# Designing a minibinder against a DUF2203 domain

The target was a DUF2203 domain-containing protein from Chloroflexota.

Target sequence: MESDQFTLEEANAFVPWLEEMFQRLSEIRQELTDSKGEADQPEEMSERLIQALEDGVQEIFDKGIIVRDVGRGLVDFPTQQEGREVFLCWVSGEEQIGFWHETDRGFAHRQPL

Starting binder sequence: EEDEIRIRLKRLSDNFFHAIIFDEDDKVYTVTIDSKYVKIEGDKAIITDIDGENYVEFDIEKENDDTIELIAVKVDENLSGRSLVYLNLKVR

The predicted pose of the binder on its target:
Amino acid sequence: MESDQFTLEEANAFVPWLEEMFQRLSEIRQELTDSKGEADQPEEMSERLIQALEDGVQEIFDKGIIVRDVGRGLVDFPTQQEGREVFLCWVSGEEQIGFWHETDRGFAHRQPL
Amino acid sequence: EEDEIRIRLKRLSDNFFHAIIFDEDDKVYTVTIDSKYVKIEGDKAIITDIDGENYVEFDIEKENDDTIELIAVKVDENLSGRSLVYLNLKVR
């Protein structure tokens, strides 16, 4: 299935949903972190938090969006630029997708659209 | 309180694992690792950095169809720091 490439418009349509997802994932990750610092935390609670975190990341991946780092809220969208595959790059807090980078580069080398 | 790093890998696709990293400082890290940097050899998993010049060996505690749970008992004070750099290189 070759449906994992996005136009800029398609990718931007996901931004509000990604913000909501990363807000939820951030809360789960913090809760899991907090549970590690407390004695007597039930193992079943940690397992539920782990599963929720994994499910959320999988849901994003199932849409063809590559989650790079949940803590930063960083994703890449596969796209094409002049016949060449590149990534549109977005991090939580950015109102729209405004950057891209080569497939062999990352966030630190992203360029403005 | 001692001295282990635990990683839960969940296969997301043929090319990627999602990694939840539990280090000894009560920190939880969540990153994606390109599966080509993870080698399974018997009861061990070897995770290499992007250059292939450094690696960390983990024991496999549990393995099922799409999930692998790893542990490294701290033998080297730099293990957790090196492991985080290893696993985080693809998001840079």
């Amino acid at each position: 299935m070759e449906s994992d490439q996005f136009t800029l418009e398609e990718a931007n349509a996901f931004v509000p949903w990604l913000e909501e997802m990363f807000q939820r994932l951030s809360e789960i990750r913090q809760e899991l972190t907090d549970s590690k610092g407390e004695a007597d935390q039930p193992e079943e609670m940690s397992e539920r938090l782990i599963q929720a975190l994994e499910d959320g990341v999988q849901e994003i991946f199932d849409k063809g969006i590559i989650v790079r780092d949940v803590g930063r809220g960083l994703v890449d969208f596969p796209t094409q630029q002049e016949g060449r595959e590149v990534f549109l790059c977005w991090v939580s807090g950015e109102e729209q997708i405004g950057f891209w980078h080569e497939t062999d580069r990352g966030f630190a080398h992203r360029q403005p659209l | 309180e001692e001295d282990e790093i635990r990683i839960r890998l969940k296969r997301l696709s043929d090319n990627f694992f999602h990694a939840i990293i539990f280090d000894e400082d009560d920190k939880v890290y969540t990153v994606t690792i390109d599966s080509k940097y993870v080698k399974i050899e018997g009861d061990k998993a070897i995770i290499t950095d992007i250059d292939g010049e450094n690696y960390v060996e983990f024991d496999i505690e549990k393995e099922n169809d799409d999930t692998i749970e790893l542990i490294a008992v701290k033998v080297d004070e730099n293990l957790s720091g090196r492991s985080l750099v290893y696993l985080n290189l693809k998001v840079r």

Nothing was measured experimentally: all structures and binding effects are computational predictions.

## The binder's strands and tail

The first variant combined Lys10Met, Phe16Glu and Lys90Glu. Binder Lys10 lay against target Glu54 and Phe16 against target Phe61, while Lys90 had no lasting contact. This variant was predicted to bind worse, and the starting design remained the incumbent, the best so far. Met10 still reached target Glu54, but Glu16 only grazed Phe61. Trading an aromatic partner for a charge plausibly hurt, although no mutation was isolated.

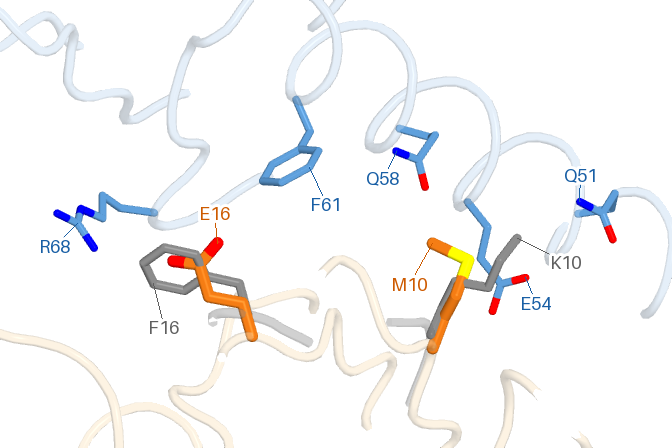
Lys10Met and Phe16Glu near target Glu54 and Phe61, with old side chains gray, new ones orange and target residues blue. Only one of the repeated predictions is pictured each time, with dashes for its possible hydrogen bonds; the discussion ignores those that don't recur across predictions.

Val28Arg, Thr30Ile and Thr32Asp came next. Binder Val28 touched target Arg29, Leu32 and Thr33, while Thr30 and Thr32 paired through their backbones with target Val70 and Arg68, respectively. With these mutations, the predicted hold loosened greatly. The variant could not be placed reliably on the target, so its contacts offered no explanation.

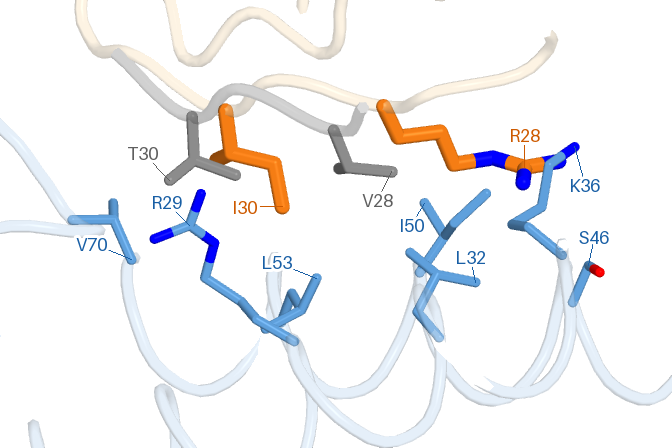
Thr30Ile and Val28Arg near target Arg29, Leu32 and Val70.

Leu12Gln, Ile20Leu and Thr30Arg altered residues that touched, respectively, target Val57, Gln58 and Phe61; Leu53 and Glu54; and Arg29, Leu53 and Val70. So edited, the binder was expected to bind far less strongly. No dependable pose emerged, though polar replacements may have suited this largely nonpolar surface poorly.

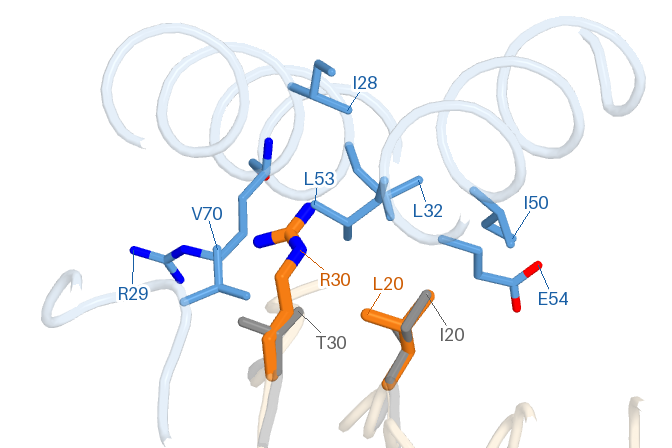
Thr30Arg and Ile20Leu near target Arg29, Leu53 and Val70, with the variant laid onto the earlier pose.

Ile20Arg was joined by Val31Ile, beside target Asp69, and Asn88Asp, which changed a residue without a regular partner. Versus the incumbent, predicted binding was far worse. The pose was again uncertain. A charge in place of the isoleucine covering target Leu53 was one possible cause.

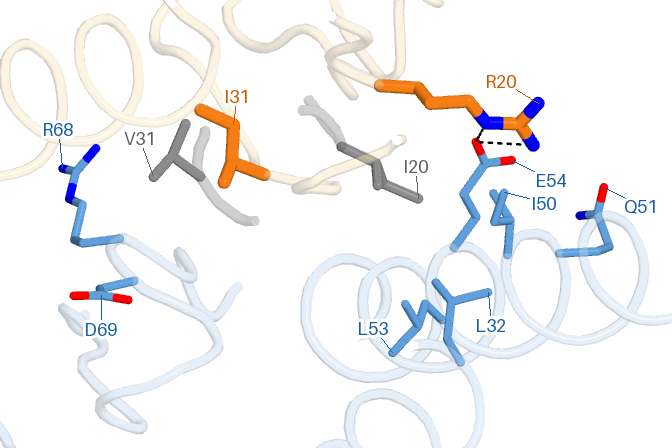
Ile20Arg and Val31Ile near target Leu53, Glu54 and Asp69.

Phe16Tyr, Lys90Tyr and Val91Glu revisited the contact with target Phe61 and the binder's tail, where Lys90 was free and Val91 brushed target Phe107. The modelled interface became stronger, and all three mutations were carried forward. Tyr16 kept target Phe61 and added Ile66, while Tyr90 skimmed target Arg72 and Phe107, and Glu91 skimmed His109. Wider aromatic packing may have helped, but the credit belonged to the set.

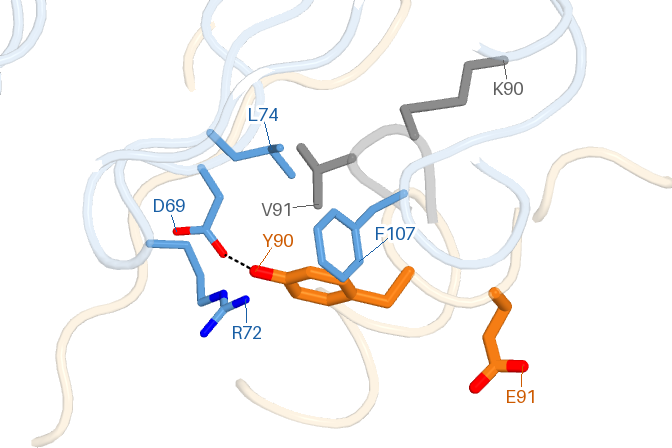
Val91Glu and Lys90Tyr near target Arg72 and Phe107, with the old binder laid onto the new pose.

## Around the loop before strand 3

Asp26Tyr replaced a loop residue lying loosely near target Thr33, Lys36 and Gly37. The variant was predicted to bind about equally and was not kept. The ring settled against target Lys36 and Gly37, but contact at this rim apparently mattered little.

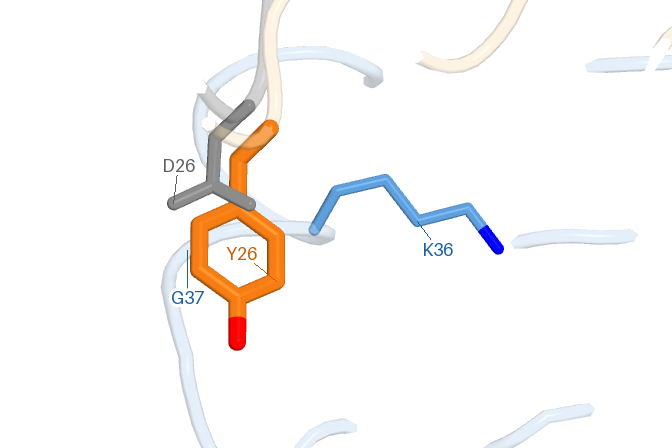
Asp26Tyr beside target Lys36 and Gly37.

Val28Asn changed a residue that touched target Thr33 and hydrogen-bonded through its backbone to target Arg29. With asparagine present, the computed hold stayed much the same, and valine remained. Asn28 added hydrogen bonds to target Arg29 and Thr33 and touched Leu32. Those gains may have been offset elsewhere, as binder Arg8 and Leu12 lost some packing.

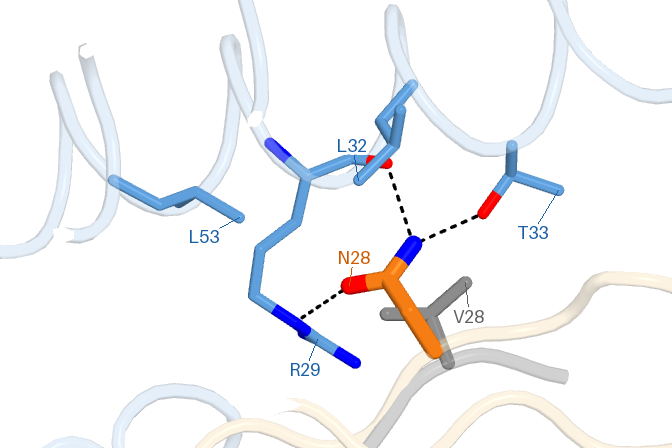
Val28Asn among target Arg29, Leu32 and Thr33.

Asp26Gly removed the side chain near target Lys36 altogether. This binder was expected to bind about as strongly, leaving the incumbent in place. Gly26 only brushed target Thr33 and Lys36, suggesting that the aspartate had contributed little.

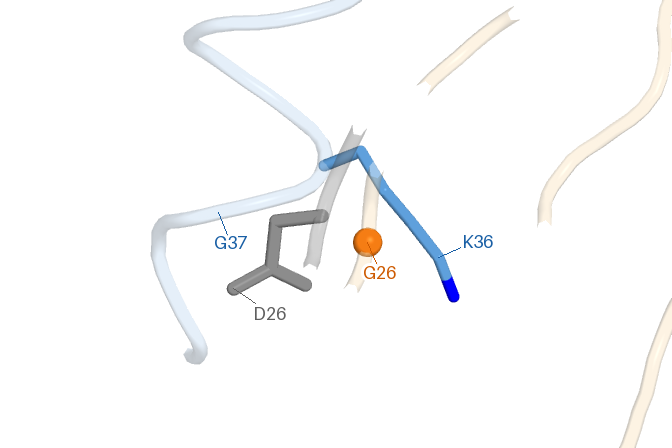
Asp26Gly beside target Lys36 and Gly37.

Leu12Tyr, Tyr16Trp and Val28Trp enlarged both binder residues touching target Phe61 and the one touching target Thr33. Against the incumbent, predicted binding was worse. Yet Tyr12 hydrogen-bonded to the backbone of target Glu54, Trp16 reached target Phe87, and Trp28 reached target Leu53. Binder Phe22 lost target Leu32, so the added bulk may have disturbed the fit despite the new contacts.

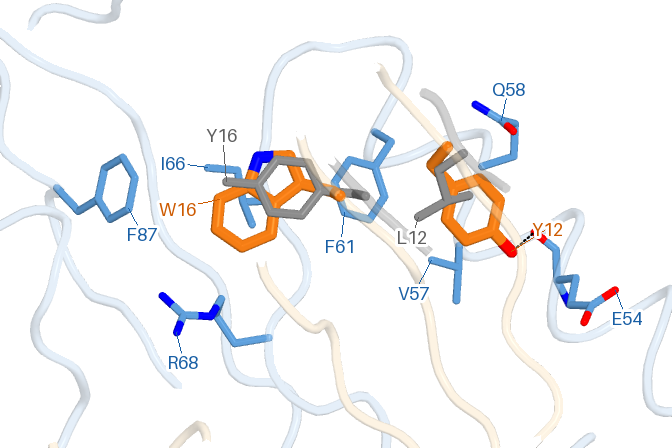
Leu12Tyr and Tyr16Trp near target Glu54, Phe61, Ile66 and Phe87.

Val28Arg was then tested alone, replacing the valine beside target Arg29 and Thr33. The modelled interface became far weaker. Arg28 kept the backbone bond and touched target Leu32, but binder Phe22 lost its packing against target Leu32, Lys36 and Ile50. Since asparagine had been tolerated, length and positive charge near target Arg29 and Lys36 seemed likelier causes than polarity. This mutation may also have explained the second variant's result.

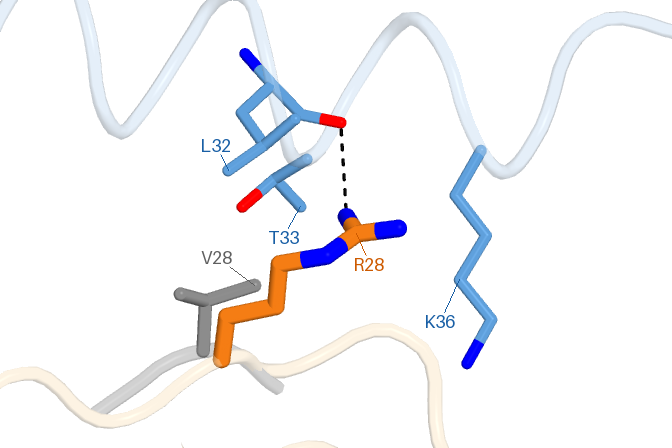
Val28Arg near target Leu32, Thr33 and Lys36.

## Strand 1 and the interface margins

Leu12His, Thr30Trp and Arg92Thr came together. Binder Leu12 covered target Val57, Gln58 and Phe61, Thr30 touched target Arg29 and Val70, and the Arg92 backbone bonded to target His109. The variant was predicted to bind worse. His12 hydrogen-bonded to target Gln58 but left Val57, Trp30 extended to target Leu53, Val57 and Val67, and Thr92 lost the bond. Binder Arg8 and Lys10 lost contacts with target Glu54, perhaps because the large ring shifted the sheet.

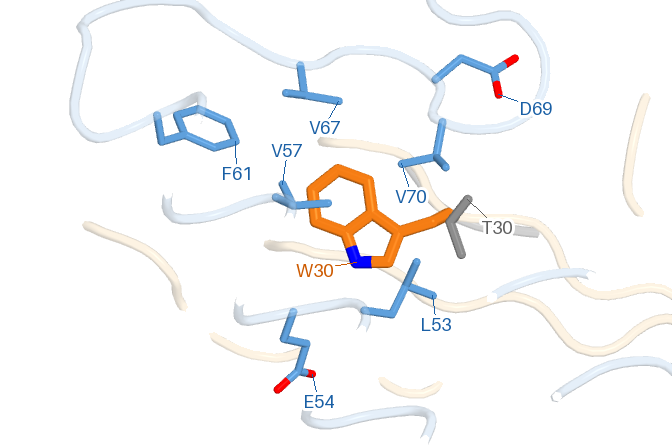
Thr30Trp among target Leu53, Val57, Val67 and Val70.

Lys10Arg, Leu12Glu and Glu91Trp changed a salt-bridge partner of target Glu54, the leucine over target Val57, and a tail residue grazing target His109. The predicted hold was essentially unchanged, and none was retained. Arg10 bridged to target Glu54 and Asp55 and hydrogen-bonded to Gln58. Glu12 kept target Gln58 and Phe61 but lost Val57, and Trp91 found no regular partner. Gains and losses may have cancelled.

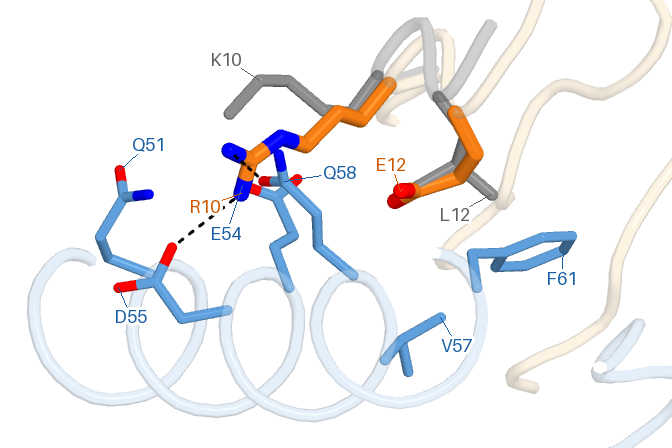
Leu12Glu and Lys10Arg near target Glu54, Asp55, Gln58 and Phe61.

Asp26Asn removed the charge from the residue loosely adjoining target Lys36. The edited binder was expected to bind about as strongly and was set aside. Asn26 rested against that lysine. Like tyrosine and glycine, it suggested a site indifferent to side-chain chemistry.

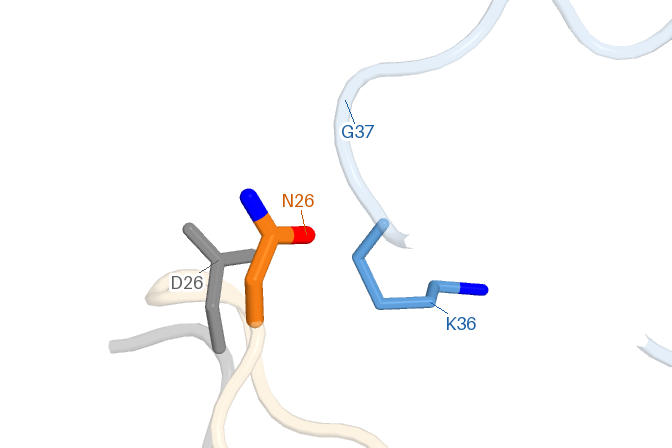
Asp26Asn beside target Lys36 and Gly37.

Leu89Met, Tyr90Thr and Arg92Asn reworked the tail, where Leu89 touched target Arg68, Tyr90 skimmed target Arg72 and Phe107, and Arg92 bonded to target His109. Predicted binding roughly matched that of the incumbent, which stayed. Only glancing contacts with target Arg68 and Ala108 remained at these positions, implying that the tail carried little of the interface.

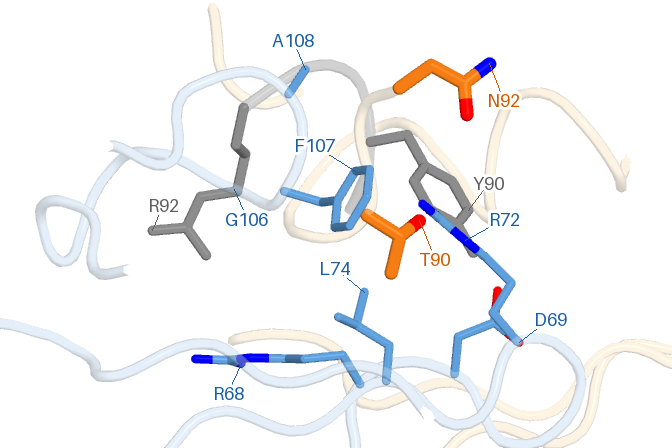
Tyr90Thr and Arg92Asn near target Arg68, Arg72, Phe107 and Ala108.

Arg8Pro replaced a strand residue that formed salt bridges with target Glu47 and Glu54 and lay against Ile50. Under this mutation, the computed interface became far weaker. Pro8 made no lasting contact, and binder Lys10, Leu12 and Val28 all lost packing. Proline lacks a backbone amide hydrogen and restricts backbone geometry, so it may have distorted the strand.

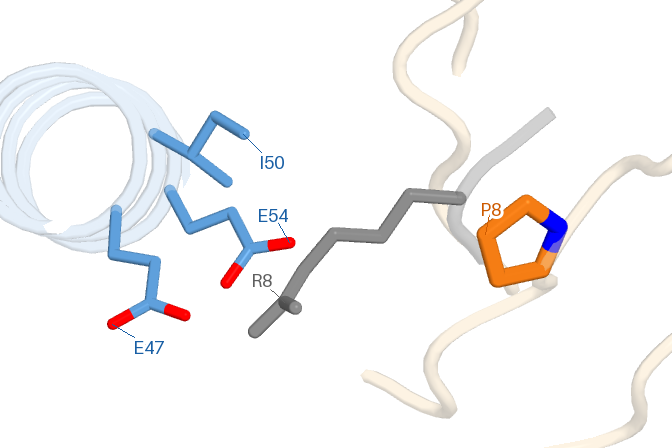
Arg8Pro near target Glu47, Ile50 and Glu54.

Arg8Tyr put an aromatic ring in place of the same bridging arginine. The variant was predicted to bind about equally and was not adopted. Tyr8 retained target Ile50, although the salt bridges of both positions 8 and 10 disappeared. Proline's penalty therefore probably reflected lost strand geometry or packing more than lost charge.

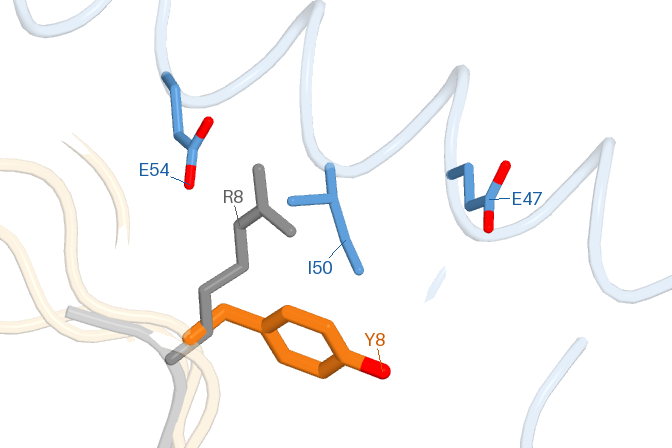
Arg8Tyr near target Glu47, Ile50 and Glu54.

Lys10Gly removed a side chain that both lay against target Glu54 and formed a salt bridge with it. With glycine present, the predicted hold loosened. Gly10 lost touch with the target, although binder His18 gained contact with Glu54. Because the salt bridge had seemed dispensable in the preceding variant, lost packing or a more flexible strand was the likelier cause.

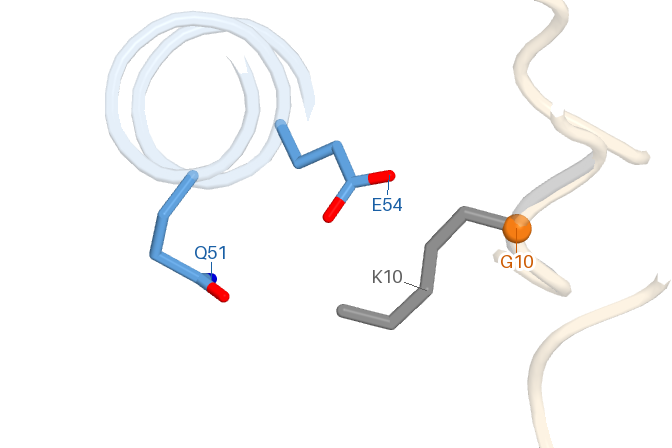
Lys10Gly near target Gln51 and Glu54.

## Strands 2 and 3 and the chain end

Thr30Ala shortened a residue that touched target Arg29, paired with the Val70 backbone and hydrogen-bonded to the Gly71 backbone. So edited, the binder was expected to bind more strongly, and it became the incumbent. Ala30 kept only target Val70, including the backbone pairing. Nearby, the backbones of binder Asp23 and Asp26 bonded to target Lys36, and binder Lys27 met target Thr33, although Phe22 lost target Leu32 and Lys36. The smaller residue may have let the loop settle closer, consistent with the poorer predictions for variants carrying isoleucine, arginine or tryptophan here.

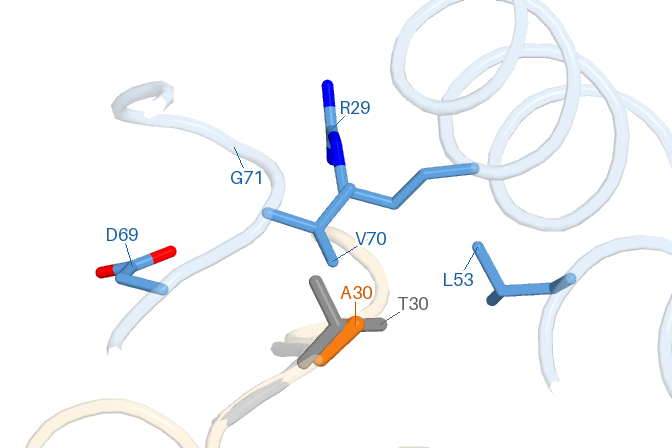
Thr30Ala near target Arg29, Leu53, Val70 and Gly71.

Ile20Val, Phe22His and Arg92Phe altered residues contacting, respectively, target Leu53 and Glu54, Ile50, and His109. Versus the incumbent, predicted binding was worse. Val20 only grazed target Ile50 and Leu53, His22 touched target Lys36 instead of Ile50, and Phe92 met target Leu74. The loop's recently gained contacts also vanished. Thinner nonpolar cover of the target helix was a plausible, though unisolated, cause.

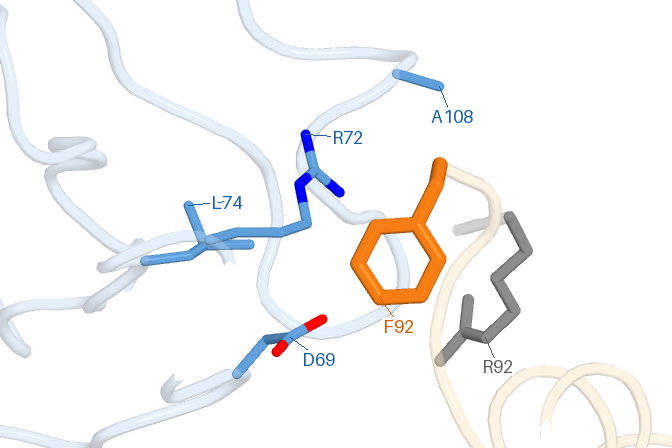
Arg92Phe near target Arg72, Leu74 and Ala108, with the old binder laid onto the new pose.

## What the target asks of a binder

The best design carried Phe16Tyr, Thr30Ala, Lys90Tyr and Val91Glu. It was predicted to bind far better than the starting design, with a confidently modelled interface.

Final binder sequence: EEDEIRIRLKRLSDNYFHAIIFDEDDKVYAVTIDSKYVKIEGDKAIITDIDGENYVEFDIEKENDDTIELIAVKVDENLSGRSLVYLNLYER

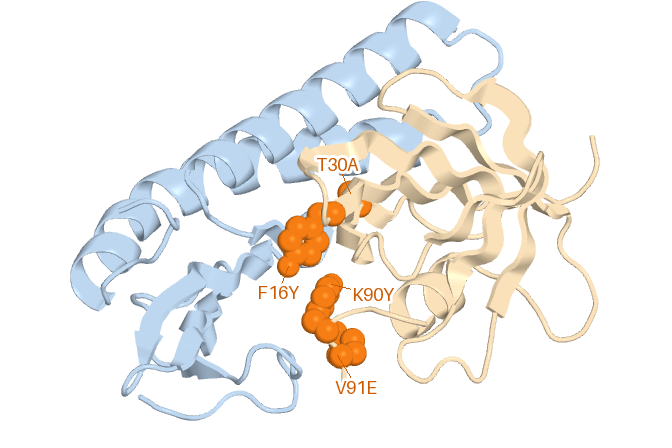
The final complex, with the target pale blue, the binder pale orange and side chains that differ from the start shown as orange spheres.

The predictions favored a binder whose sheet covered the target helix from Ile50 to Phe61, with backbone pairing from binder positions 30 and 32 to target Val70 and Arg68. Alanine was the preferred residue at 30, and valine or asparagine suited 28. The favored sheet had tyrosine at 16 against target Phe61 and Ile66, isoleucine at 20 against Leu53, and phenylalanine at 22 against Ile50, though these preferences came only from combined mutations. Leucine at 12 covered target Val57 but was not indispensable.

Position 8 accepted arginine or tyrosine against target Ile50, while position 10 favored a long side chain, such as lysine, reaching target Glu54. Position 26 and the tail were permissive. The clearest things to avoid were proline at 8, glycine at 10 and arginine at 28, followed less certainly by bulk at 30 and charge at 16 or 20. Added contacts alone did not ensure better predicted binding.